The target is a bacterial peptide deformylase, or possibly one domain of it: MYLIHRPSERYPQAPEMDPTLMINPSFEPLSETQEKDWEGCLSIPGIRAKVPRYTQIKVSYTDTLGKLVEQTLDGFVARVFQHEYDHLDGLVYLDRVENNRDIISEQEFAKE

The starting binder is a nanobody (VHH) of 112 residues: EVQLVESGGGLVQAGGSLRLSCVASGITLGNSYQAWYRQPPGNERDWVATIYNGYPGEADSVKGRFTVSRDNAKNTLYLQMNSLEPEDTATYYCWDLRNGIWGQGTLVTVSS

Co-folded model of the target and the binder:
């Protein structure tokens, strides 16, 4: 069981996202293209980091009515999905940080 | 037998200083994410300070007064607390994100 929703506290400029409950979700990238952008997690206070994510993915899941759903996600919504999907595997965004330069304190992040 | 053991707490006068230690055994702290939290009497546990890969972060309430550091050779996390106030009275805990473990806590009491 997996709920995806707009993470407004961490991303005040985030686009609107409808809350979606996903049963047995999976995804595959639709291209090898990745972009780095800032991520954070409420359970990991004090820092943020740039994390590479696929820019376009195809998500598959069962909805609460038992219907199979396939949909393409891109941009920020794709990033949020991949961030939250990692938690199902016991991973956090810090596990995907590539470079020390990609890490910033929350205080420094707030100035940018 | 994996554990974190805090020490260095005690009774101190307002305006004084204390240095807390958190010694890890059974795990290596390394460059991963560790944090200090505190629980004032009768209150919830609050985040105090964080260190990840040499980058510190501090809660607004302690910024400029508390400094987190880590000595990897001693496998020890530190919290230097200066200009202590009665409001800093709490049980202080260290936390390691990777292994999901807490220490048992060390009590700090700041008298006026």
């Amino acid at each position: 069981m997996y709920l995806i929703h707009r993470p407004s506290e961490r991303y005040p400029q985030a686009p609107e996202m409808d809350p979606t409950l996903m049963i047995n979700p999976s995804f595959e990238p639709l291209s090898e293209t990745q972009e780095k952008d800032w991520e954070g997690c409420l359970s990991i206070p004090g820092i943020r980091a740039k994390v590479p994510r696929y820019t376009q993915i195809k998500v598959s899941y069962t909805d609460t009515l038992g219907k199979l759903v396939e949909q393409t996600l891109d941009g920020f919504v794709a990033r949020v999905f991949q961030h939250e999907y990692d938690h199902l595997d016991g991973l956090v965004y810090l596990d995907r940080v590539e470079n020390n330069r990609d890490i910033i304190s929350e205080q420094e992040f707030a100035k940018e | 037998e994996v554990q974190l053991v805090e020490s260095g707490g005690g009774l101190v006068q307002a305006g004084g200083s204390l240095r807390l230690s958190c010694v890890a055994s059974g795990i290596t702290l390394g460059n991963s994410y560790q944090a200090w939290y505190r629980q004032p009497p009768g209150n919830e546990r609050d985040w105090v300070a964080t260190i990840y890969n040499g980058y510190p972060g501090e809660a607004d309430s302690v910024k400029g007064r508390f400094t987190v550091s880590r000595d990897n050779a001693k496998n020890t996390l530190y919290l230097q607390m200066n200009s202590l106030e009665p409001e800093d009275t709490a049980t202080y805990y260290c936390w390691d994100l990777r292994n999901g473990i807490w220490g048992q806590g060390t009590l700090v009491t700041v008298s006026s």

Residues are numbered sequentially along each chain, without an antibody numbering scheme. The target site comprises loop residues S43 to G46, V92, V97 and N100, strand residues I47 and I103 to S105, and helical residues L94 and Q107. Nothing here rests on binding measurements; every structure and effect is predicted. Each round makes a substitution in the baseline, the best design so far, and is judged against it.

The first round, N53→L in CDR2, is predicted to be neutral for binding. Leucine keeps asparagine's contact with target I103 but loses its hydrogen bond to target N100, and the binder's Y55 also loses its bond to the N100 backbone. Nonpolar contact may offset these losses. The baseline is unchanged.

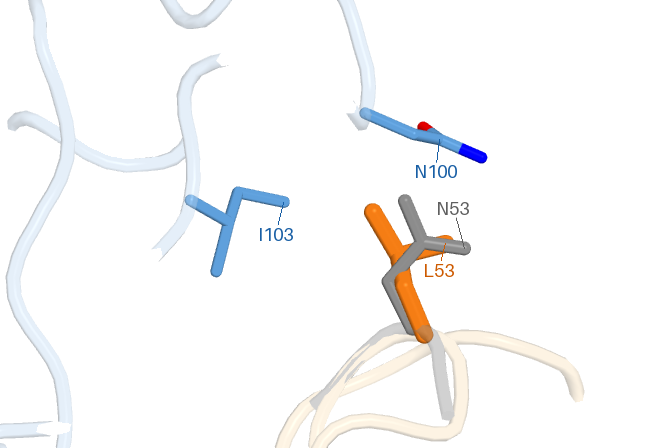
N53→L beside target N100 and I103, with the old side chain in gray, the new one in orange and target residues in blue. In every panel, a dashed line is a polar contact in that particular model; the text follows the consensus of the predictions, so the two can differ.

With T50→V, also in CDR2, predicted binding goes down. Threonine hydrogen-bonds to the backbone of target P45, whereas the valine variant cannot be placed reliably. Valine has nearly the same shape but no hydroxyl, which suggests that the polar group matters.

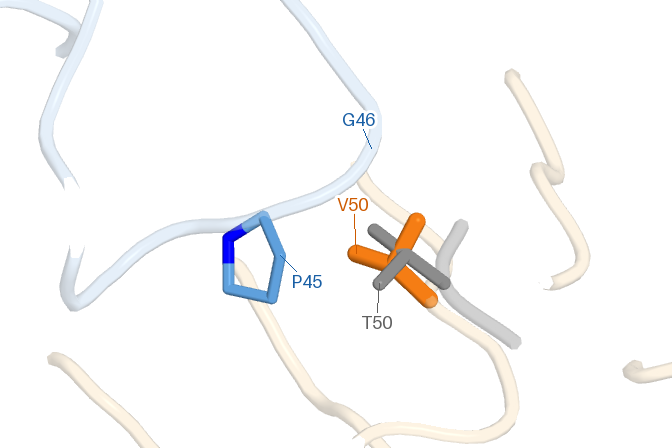
T50→V beside target P45 and G46.

L97→D, in CDR3, is computed to be worse. Leucine rests against target I44, and with aspartate the binding mode becomes uncertain. A carboxylate is probably a poor partner for this hydrocarbon surface.

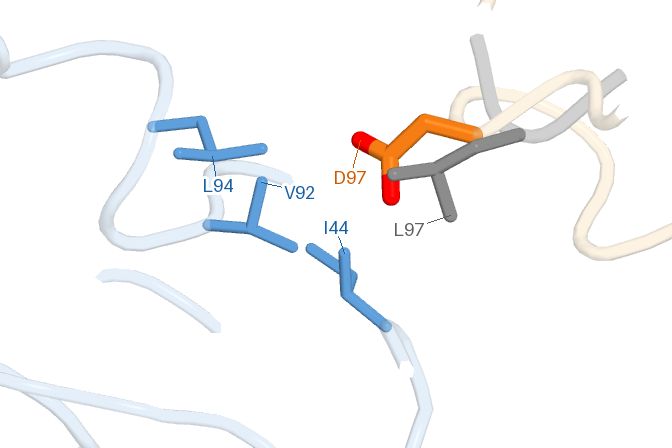
L97→D beside target I44, V92 and L94.

The predicted effect of Y33→R, in CDR1, is unfavorable. Tyrosine lies against target I44, P45, I47 and L94 and hydrogen-bonds to the P45 backbone. Arginine yields no dependable arrangement, plausibly because a flexible, charged chain cannot replace a ring among these nonpolar groups.

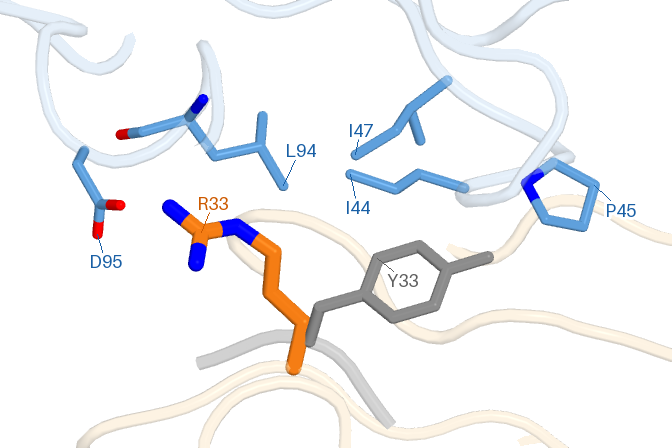
Y33→R, laid onto the earlier design's pose, with target I44, P45, I47, L94 and D95.

After E58→Y, in CDR2, expected binding stays about where it was. Glutamate has no consistent target contact, and the variant's placement is uncertain, so the contacts explain little. The substitution is not retained.

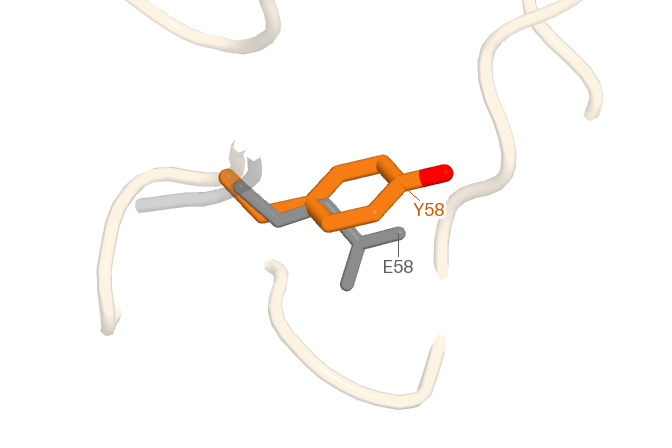
E58→Y, with no target residue close enough to be drawn.

L97→G comes out worse in the prediction. Glycine removes the side chain that meets target I44, and no clear binding mode emerges. Since glycine adds no charge, the loss of leucine itself appears costly, although a looser loop could contribute.

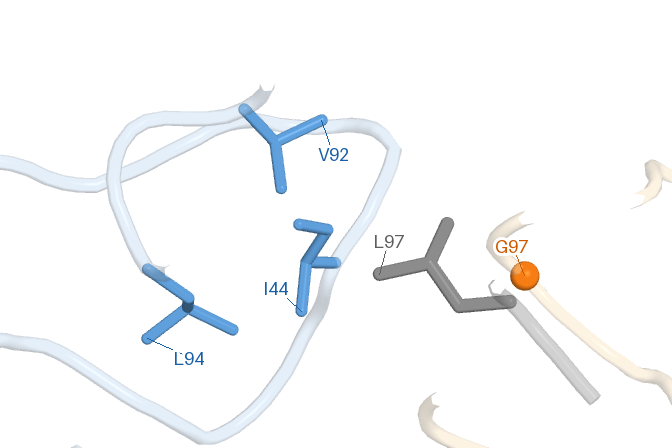
L97→G beside target I44, V92 and L94.

L97→W is predicted to be unfavorable for binding. Tryptophan offers more nonpolar surface than the leucine touching target I44, yet the complex is poorly defined. Its broad, rigid ring may not fit the space.

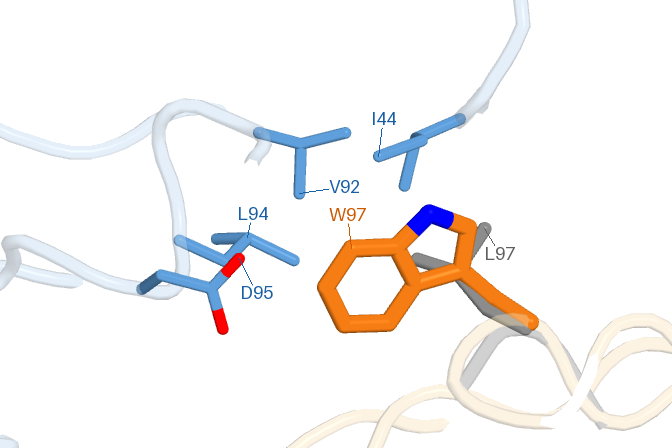
L97→W beside target I44, V92, L94 and D95.

With Y33→K, computed binding falls. Lysine gives no trustworthy geometry in place of tyrosine's bond to the target's P45 backbone and its contacts with the surrounding hydrophobic patch. As with arginine, both the missing ring and the added charge could be responsible.

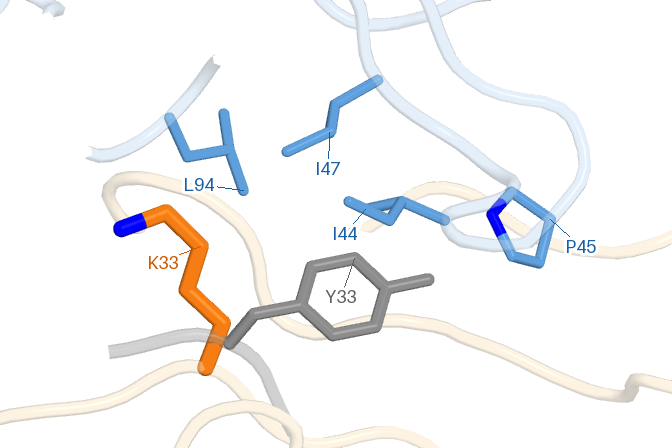
Y33→K, laid onto the earlier design's pose, with target I44, P45, I47 and L94.

G57→R, in CDR2, is modelled as worse. Glycine only grazes target G46, and the arginine variant has no well-supported placement. A long side chain may crowd the interface, or the binder loop may need glycine's backbone freedom.

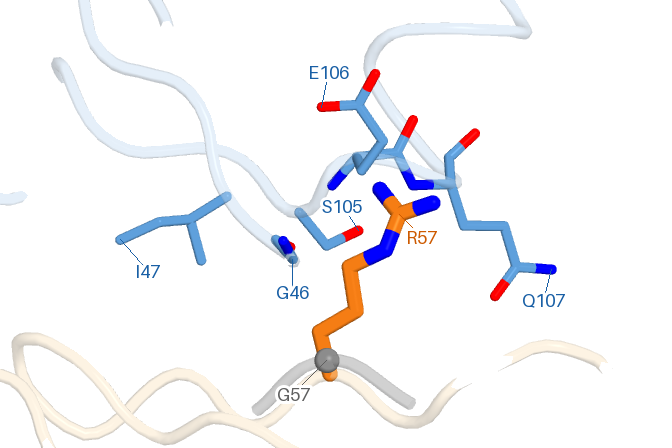
G57→R, laid onto the earlier design's pose, with target G46, I47, S105, E106 and Q107.

The expected effect of L97→F is unfavorable. Leucine's contact with target I44 again gives way to an unresolved complex. Together with aspartate, glycine and tryptophan, this suggests a need for a medium-sized aliphatic side chain, with hydrophobicity alone being insufficient.

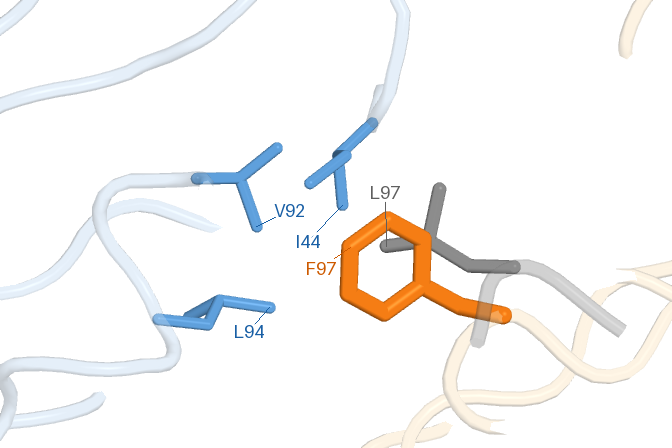
L97→F beside target I44, V92 and L94.

With Y55→V, in CDR2, predicted binding goes up. Tyrosine touches target I103 and hydrogen-bonds to the N100 backbone. Valine gives up that bond but contacts target I47, I103, I104 and S105. Its compact, branched shape seems to sit more closely against these strand residues, outweighing the lost bond. This variant becomes the baseline.

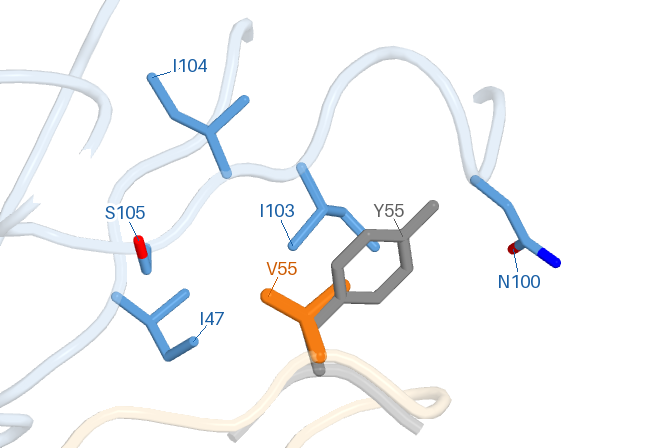
Y55→V beside target I47, N100, I103, I104 and S105.

Y33→R, now made with V55 present, is computed to be far worse. Tyrosine still meets target I44, P45, I47 and L94, and arginine again leaves the binder without a reliable position. The gain in CDR2 apparently does not make this ring dispensable.

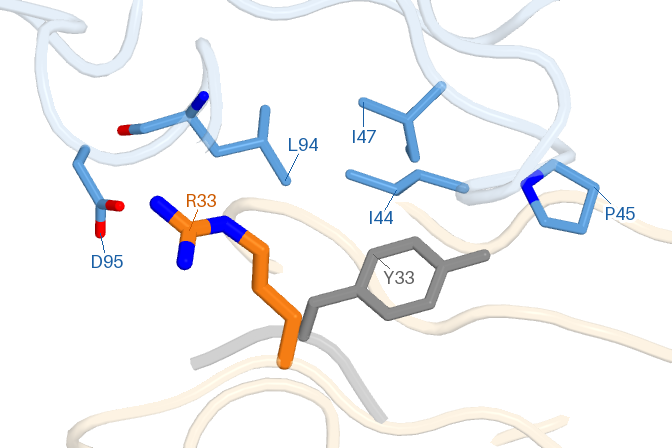
Y33→R in the V55 design, laid onto the earlier pose, with target I44, P45, I47, L94 and D95.

Y52→M, in CDR2, is neutral for predicted binding. In this baseline, tyrosine contacts target I47, L94 and I103 and hydrogen-bonds to the L94 backbone. Methionine keeps the nonpolar contacts without the bond, while the binder's V55 loses touch with I47. Covering the hydrophobic surface thus seems more important than the hydroxyl. Tyrosine stays.

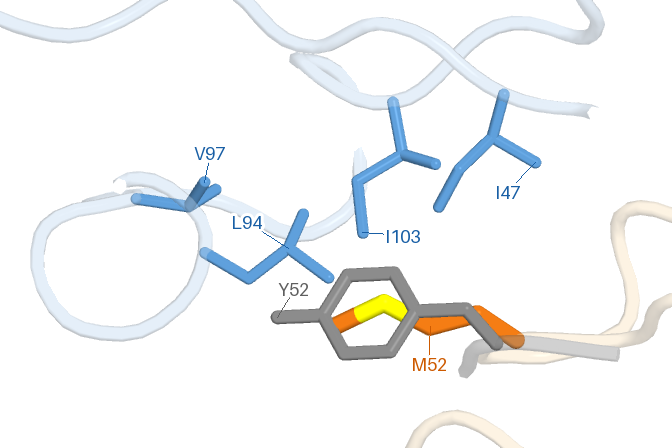
Y52→M beside target I47, L94, V97 and I103.

With Y33→N, expected binding drops sharply. Asparagine can form hydrogen bonds but is too short to cover tyrosine's patch around target P45, and the binding mode is lost in uncertainty. Because asparagine is uncharged, the common problem at this position is probably the loss of tyrosine's shape and contacts.

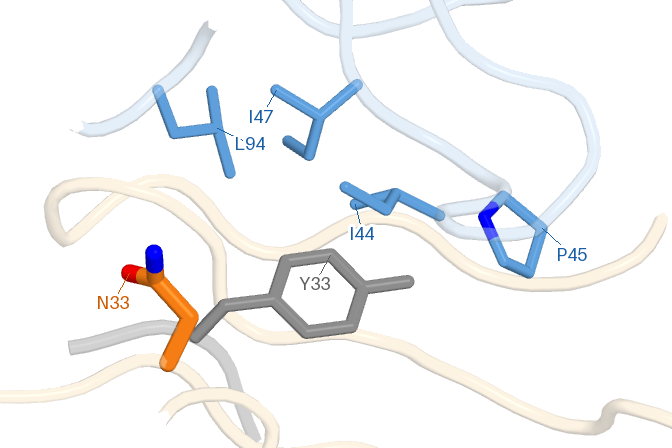
Y33→N, laid onto the earlier design's pose, with target I44, P45, I47 and L94.

Y52→W is predicted to be far worse. Tyrosine fits among target I47, L94 and I103, whereas tryptophan gives no credible placement. Since methionine is tolerated without the backbone hydrogen bond, excess bulk is the likelier cause.

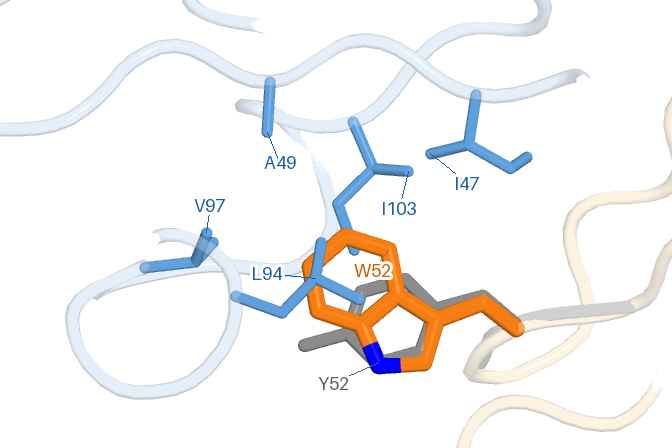
Y52→W beside target I47, A49, L94, V97 and I103.

The computed effect of P56→V, in CDR2, is favorable. Both residues merely brush target S105, and the binder's V55 loses its contact with target I47, so the contacts do not explain the gain. Removing proline's backbone constraint may let the loop settle differently. V56 joins V55 in the baseline.

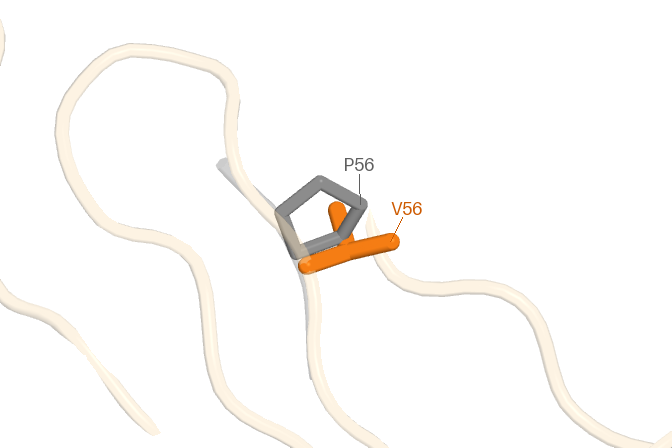
P56→V, with no target residue close enough to be drawn.

After W95→T, in CDR3, predicted binding holds roughly steady. Tryptophan skims target S43, and threonine has no lasting contact. Elsewhere, the binder's Y33 gains target V92 but loses I47 and its bond to the P45 backbone. Target I47 also parts from the binder's Y52 and meets T50 and V55 instead. These shifts may cancel, and tryptophan is kept.

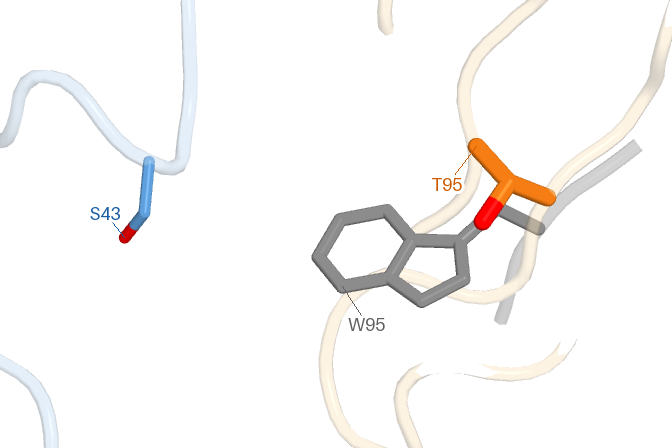
W95→T beside target S43.

N53→Y is modelled as better. In this baseline, asparagine touches target N100 and I103 and hydrogen-bonds to N100; tyrosine keeps both contacts without the bond. Its ring may cover them more fully, whereas leucine, tested on the starting design, reaches only I103. The substitution is carried forward.

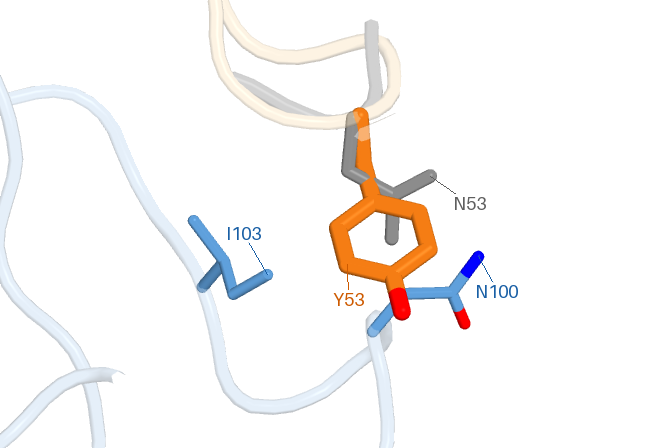
N53→Y beside target N100 and I103.

The best design overall combines Y55→V, P56→V and N53→Y. It is predicted to bind far better than the starting nanobody, although confidence in its interface is only moderate.

Its sequence is: EVQLVESGGGLVQAGGSLRLSCVASGITLGNSYQAWYRQPPGNERDWVATIYYGVVGEADSVKGRFTVSRDNAKNTLYLQMNSLEPEDTATYYCWDLRNGIWGQGTLVTVSS

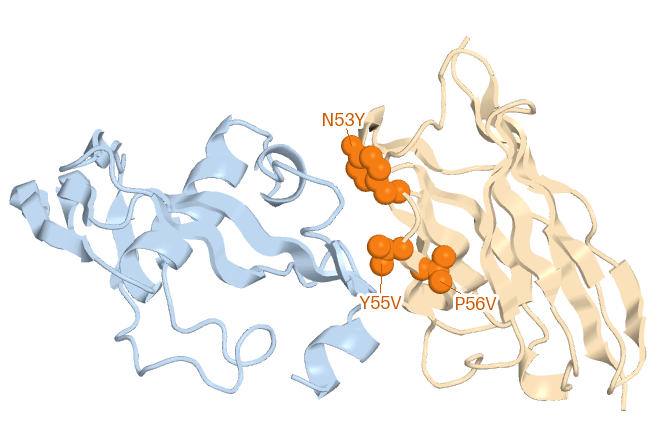
The whole final complex, with the target in pale blue, the binder in pale orange and the side chains that differ from the start as orange spheres.

For this target, the predictions favor close nonpolar fit, supported by hydrogen bonds to the P45 backbone. Around the target's I44 to I47 segment, the binder is best served by tyrosine at 33, a small hydroxyl-bearing residue at 50 and an aliphatic leucine at 97. The binder's framework residues W47, against target P45 and G46, and K63, against target Q107, also contribute contacts but are untested. Toward target I103, the predictions favor tyrosine or methionine at binder position 52, an aromatic ring at 53 that also reaches target N100, and a compact valine at 55 along target I103 to S105. Valine is preferred to proline at 56, for uncertain reasons.

The predictions argue against charged or short polar replacements at binder position 33, loss of the hydroxyl at 50, tryptophan at 52, arginine at 57, and aspartate, glycine or aromatic rings at 97. Hydrogen bonds to target N100, by contrast, appear expendable when the new side chain fits the neighboring surface well.